The target was dynein light chain from Trichuris.

Target sequence: MGEEVVIRHMEKKLCKEYDRRIRIITAEVHEKMLKVAVRLMCEGLQKKKPINDIAETIVRAFRKAMKHAHWHCVIGKRYGSNVSHEQGYYLYFYVDQLAIMLFRTRERCERDDDYDD

Starting binder: MASRRELRRLLREVRRAARRLMRALRRLGPRYSAELYGAERPRGRIVLIAVDLGEPDGIPEIYEASEGNAEQLRELIAYIREVEARVRALAAQ

Predicted starting complex, target first:
Amino acid sequence: MGEEVVIRHMEKKLCKEYDRRIRIITAEVHEKMLKVAVRLMCEGLQKKKPINDIAETIVRAFRKAMKHAHWHCVIGKRYGSNVSHEQGYYLYFYVDQLAIMLFRTRERCERDDDYDD
Amino acid sequence: MASRRELRRLLREVRRAARRLMRALRRLGPRYSAELYGAERPRGRIVLIAVDLGEPDGIPEIYEASEGNAEQLRELIAYIREVEARVRALAAQ
Repeated sequence: MGEEVVIRHMEKKLCKEYDRRIRIITAEVHEKMLKVAVRLMCEGLQKKKPINDIAETIVRAFRKAMKHAHWHCVIGKRYGSNVSHEQGYYLYFYVDQLAIMLFRTRERCERDDDYDD
Repeated sequence: MASRRELRRLLREVRRAARRLMRALRRLGPRYSAELYGAERPRGRIVLIAVDLGEPDGIPEIYEASEGNAEQLRELIAYIREVEARVRALAAQ
């Protein structure tokens, strides 16, 4: 309840600062890192950087601030249901129609039943 | 509520479908790709695929599912198979 009000207030400030529609779906990170991610996204869009380059920039910022983290970021148009996706991300927000999702990957991909070994 | 065994089976199916899609995309050229990610959080895990179909704007399609939700995993599998069918139709020309 109180956390939701704080997030909505922050959205309004960020929307005004960057003159873009910003909607925060999930923010399981310090406010400072949320602001960094939004800034890097909006700056990258203003400079017309390729989407994947912006995502890499955000990941590098998180890796620098957070030791031992296997951070990954994807940016794109999201397909499928919205209801169930909020629980898997450390940061999930929109700038205009683009979804930005920041998460930690498992160190190794599981391949249990595909191995003969 | 799906069993753990059923969820593991569906996750294996997601991986198999994703690998088939990746192979089909490689045949079209280096601009086409798909990447499958497992994302981990304290309250659950998600699997997501990011697909680049060589669009001029370079904006990937992203589809995700909770690893604990069989319906969502089935929907993700259906999405991957639909994309693969589109890719195969293009490659058949």

All structures and binding changes here were predicted by a model, not measured.

The first step changed binder E to K at position 64, a strand residue that formed a salt bridge with target R78 and hydrogen bonds with H85 and Y89. The prediction was a far worse binder. No reliable pose emerged, probably because a positive charge now faced R78. The starting design remained the template, the best so far.

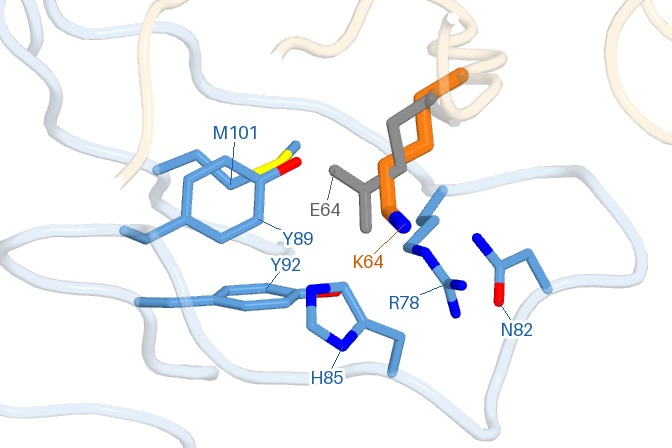
E to K at position 64 near target R78, H85 and Y89, with the old side chain gray, the new one orange and target residues blue. In every panel, a dashed line is a polar contact in that particular model; the description keeps to bonds found in a majority of the models.

Next came G to F at position 38, in a binder loop whose backbone hydrogen-bonded to target R106. The computed effect was strongly favorable. F38 kept that bond and lay against R106, while binder D52 gained a hydrogen bond to target N52. An aromatic ring suits arginine's long side chain, which may explain the gain. This became the template.

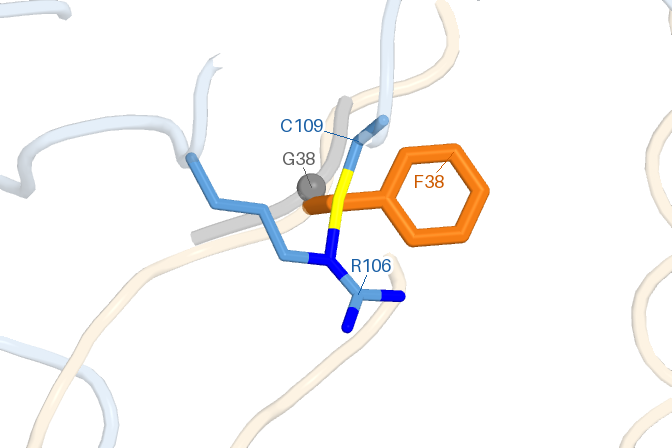
G to F at position 38, with target R106 and C109.

The following step changed F to W at position 38, replacing the ring beside target R106. It was predicted to lower affinity. The binder took a different pose in which W38 had no lasting contact, so the larger ring may not have fitted.

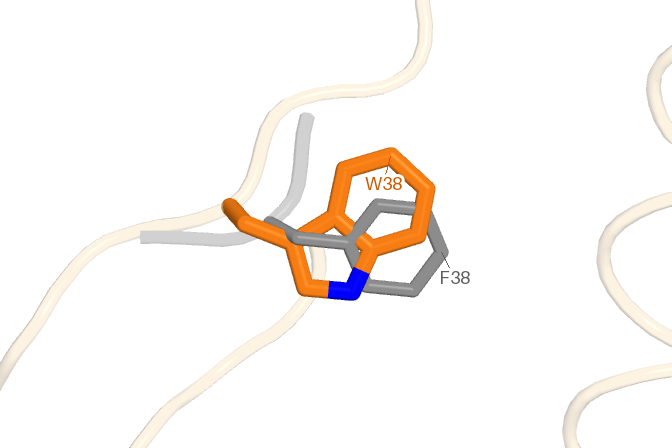
F to W at position 38, with the old binder overlaid on the new pose.

Then came I to Y at position 46, a binder strand residue resting against target G88 and Y89. In the model, this fell far behind the template. The pose shifted, Y46 lost its hold, and binder I62 left target I75. Tyrosine was probably too bulky so near the target's backbone.

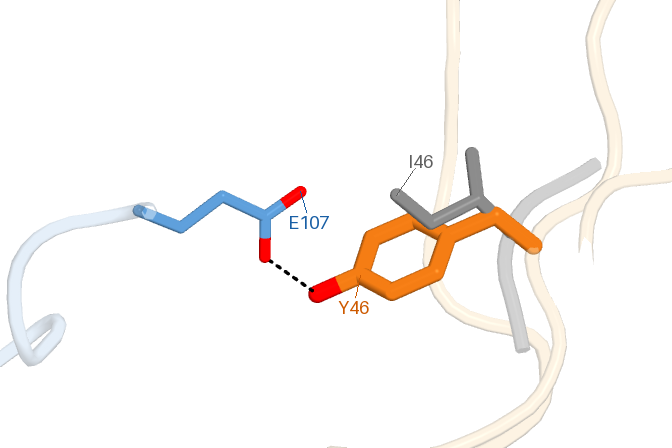
I to Y at position 46 and target E107, with the old binder overlaid on the new pose.

One step paired E to D at position 40 with P to K at position 42. Binder E40 shared a backbone hydrogen bond with target R104 and touched R106, while P42 had no regular partner. The model indicated a much poorer binder. The pose moved and neither new residue held the target. The loop may have changed shape, but neither edit could be blamed individually.

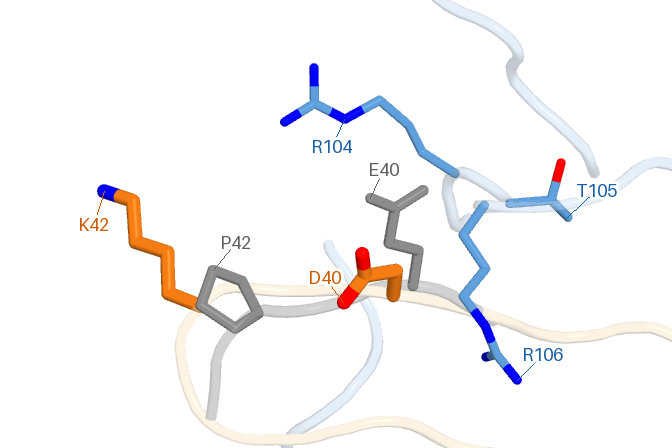
E to D at position 40 and P to K at position 42, with target R104, T105 and R106.

E to D at position 40, the contact with target R104 and R106, was next combined with A to Q at position 50, a strand residue that only grazed target V74. The predicted effect was strongly unfavorable. D40 kept the old contacts and added a salt bridge to R106, and Q50 reached V74, but binder F38 no longer lay against R106. That loss may have mattered, though the contacts explained the size of the drop poorly.

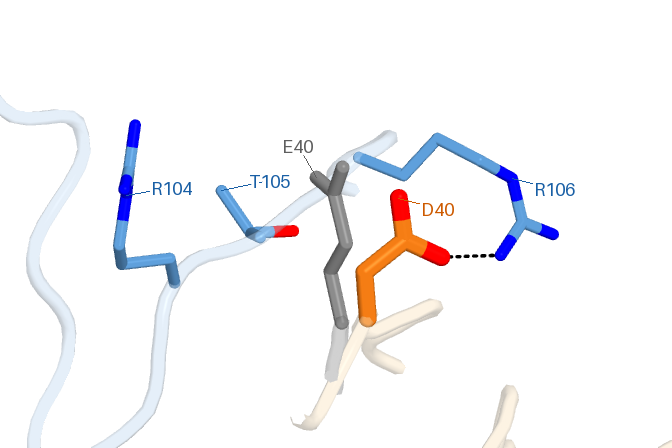
E to D at position 40, with target R104, T105 and R106.

Another step made A to P at position 39 and V to A at position 87. The binder's loop residue A39 touched target F103, and its helical V87 had no stable contact. The variant was predicted to be affinity-lowering. It docked differently, with neither new residue engaged. Proline may have constrained the loop, but this pair did not isolate it.

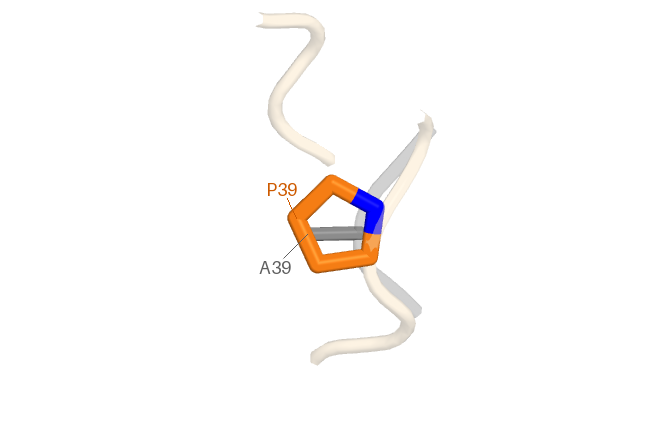
A to P at position 39, with the old binder overlaid on the new pose.

A to P at position 39 then came with E to D at position 40, replacing the residues that met target F103, R104 and R106. Modelled binding greatly underperformed the template. The pose shifted, both positions disengaged, and binder F38 lost R106 entirely, suggesting that the loop no longer matched the surface.

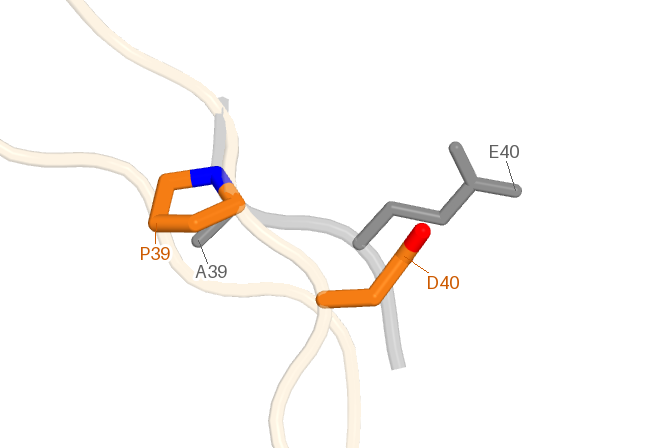
A to P at position 39 and E to D at position 40, with the old binder overlaid on the new pose.

Next was R to L at position 41, a binder loop residue lying against target Y90. The prediction was a worse binder. L41 touched target G88 and Y89 instead, so arginine's reach toward Y90 may have been worth more than a hydrophobic contact nearby.

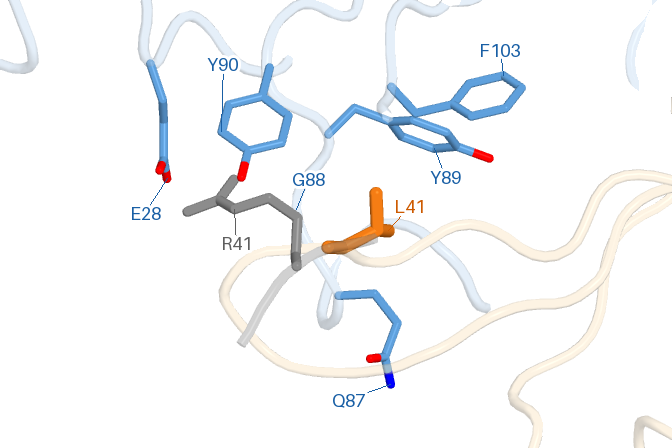
R to L at position 41, with target G88, Y89 and Y90.

The step after that changed E to R at position 67, a binder loop residue salt-bridged to target R106. It had essentially no computed effect. R67 found no partner, and binder F38 also lost R106. The bridge looked dispensable, though the contacts did not explain why losing both cost so little. The template stayed.

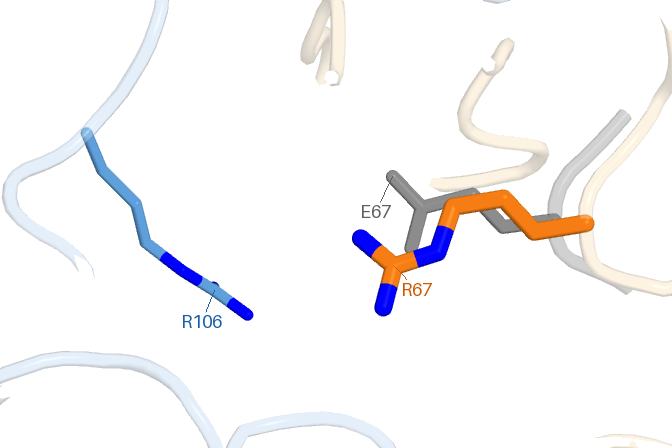
E to R at position 67, with target R106.

Then came F to Y at position 38, where the binder's ring and backbone both met target R106. It was predicted to lower affinity sharply. Y38 kept both interactions and also touched target E110, so the contacts gave no clear reason. The added hydroxyl may have been poorly accommodated.

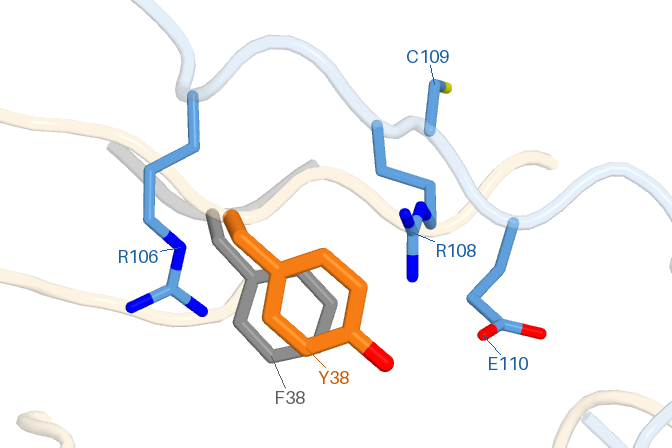
F to Y at position 38, with target R106, C109 and E110.

A further step combined A to P at position 39, beside target F103, with A to Q at position 50, just within reach of target V74. Predicted binding outperformed the template. P39 nestled against target G88, Y89 and F103, while Q50 lay against V74 and hydrogen-bonded to the backbone of I75. Each edit had fared badly with other partners, so the gain probably depended on the combination. Both joined F38 in the new template.

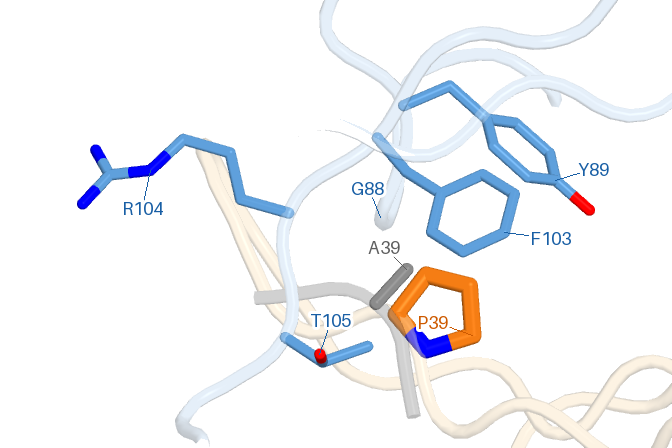
A to P at position 39, with target G88, Y89 and F103.

Next came I to A at position 62 with E to I at position 64. Binder I62 sat against target V74, I75, G76 and M101 and made backbone hydrogen bonds to K77 and Y79, while E64 bonded to R78 and Y89 and touched V83. The model pointed to a far worse binder. A62 kept only the backbone bonds, and I64 touched R78 and V83 without any polar bond. Lost hydrophobic burial and lost charge pairing could both have contributed.

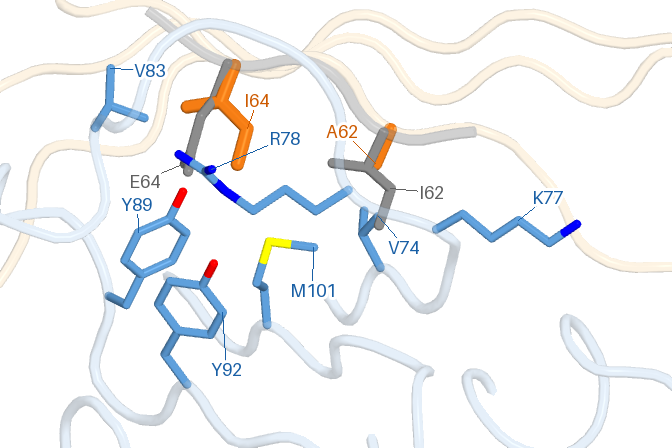
I to A at position 62 and E to I at position 64, with target V74, R78, Y89 and M101.

E to D at position 40 was then made alone, where binder E40 now formed a salt bridge with target R106. The predicted effect was negligible. D40 still touched R106 and traded the bridge for a backbone bond to R104, perhaps an even exchange. The earlier drops with D40 may therefore have depended on its partner edits or the older template. It was not kept.

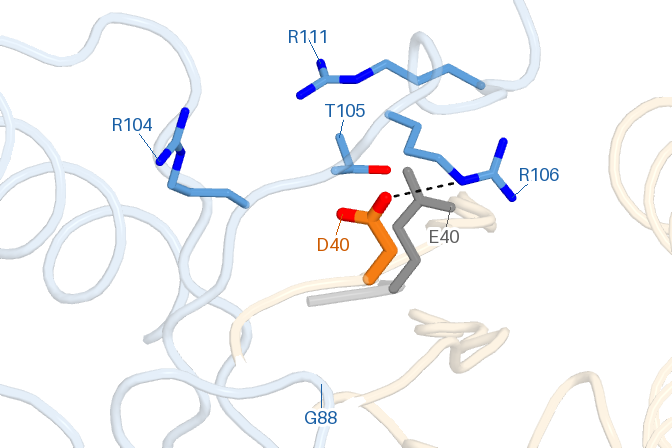
E to D at position 40, with target R104 and R106.

V to A at position 87 was also made alone, at a binder helix site with no persistent target contact. It was predicted to preserve affinity. A87 likewise made no contact, hinting that proline drove the earlier loss when the two were paired, although the template had since changed. V87 stayed.

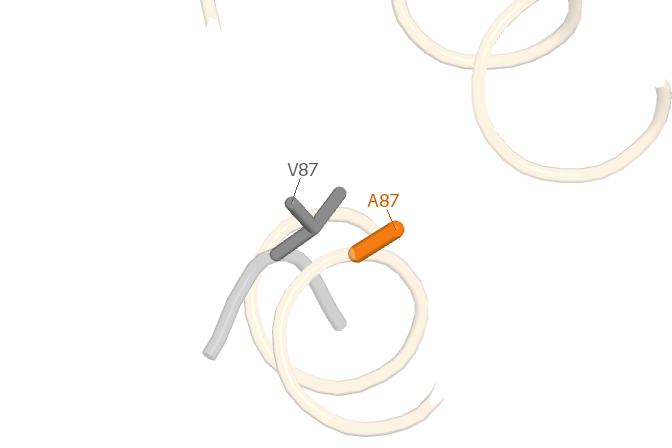
V to A at position 87.

Another step paired E to Y at position 40 with E to H at position 75. Binder E40 bridged to target R106, and helical E75 hydrogen-bonded to target S81. Modelled binding underperformed the template. Y40 touched R106 and bonded to R104's backbone, H75 had no partner, and binder P39 and P42 lost some contacts. Either the missing acids or the rearranged loop could have been responsible.

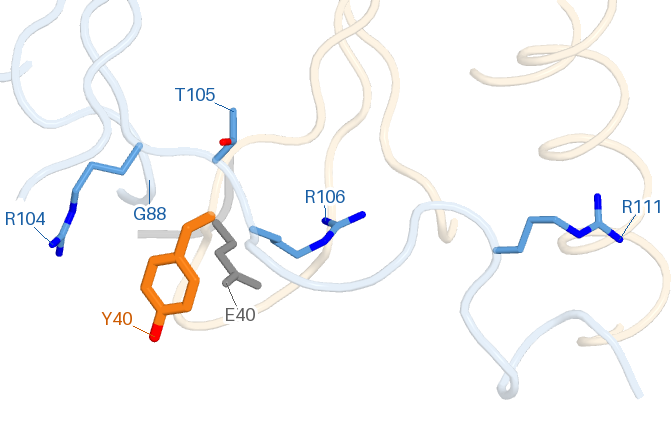
E to Y at position 40, with target R104 and R106.

Then came R to I at position 16 with Y to I at position 37. The binder's helical R16 had no lasting contact, while its strand residue Y37 lay against target H72, V74 and F103. The prediction was a far worse binder. I16 made no contact, and I37 kept H72 and F103 but exchanged V74 for C109. Losing the broad ring was the likelier cause, though it was not tested alone.

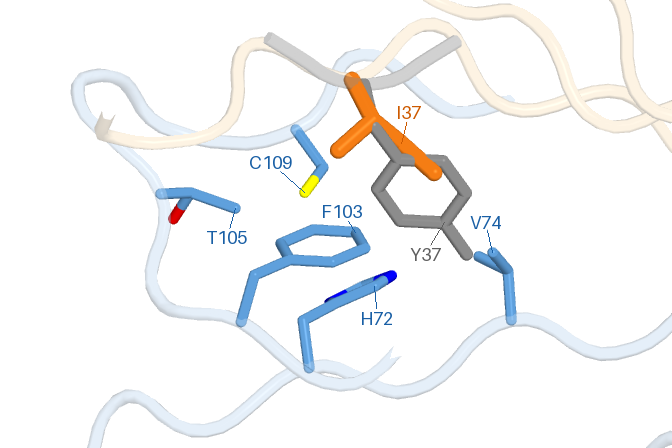
Y to I at position 37, with target H72, V74, F103 and C109.

The best design carried G to F at position 38, A to P at position 39 and A to Q at position 50. It had a confidently modelled interface and was predicted to bind far better than the start.

Final binder: MASRRELRRLLREVRRAARRLMRALRRLGPRYSAELYFPERPRGRIVLIQVDLGEPDGIPEIYEASEGNAEQLRELIAYIREVEARVRALAAQ

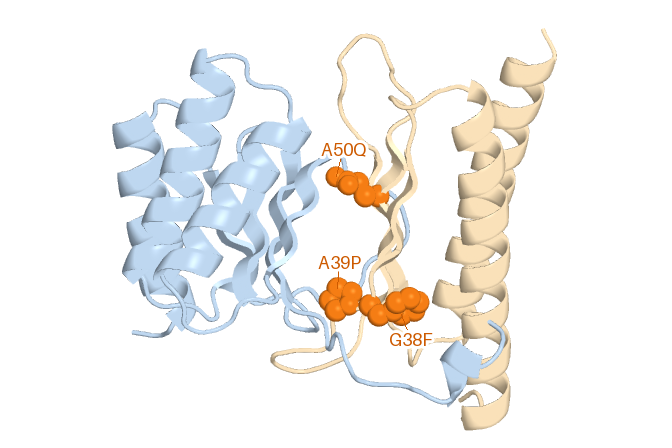
The final complex, with the target pale blue, the binder pale orange and the changed side chains as orange spheres.

The predictions favored a binder strand that paired with the backbone of target K77 and Y79, with a sizeable hydrophobic residue at 62 against V74 and M101 and an acid at 64 facing R78 and Y89. They also favored aromatic Y37 over target H72, V74 and F103, isoleucine at 46 beside G88, and arginine at 41 reaching Y90. The support for Y37 and I62 came only from paired edits.

Phenylalanine was preferred at binder position 38, although it made no steady contact in the final model, and P39 and Q50 helped when introduced together. Position 40 accepted either acid in the final template, and positions 67 and 87 tolerated the changes tried. The predictions argued against lysine at 64, tyrosine or tryptophan at 38, tyrosine at 46, leucine at 41, and assuming that a loop edit would behave alike in every combination.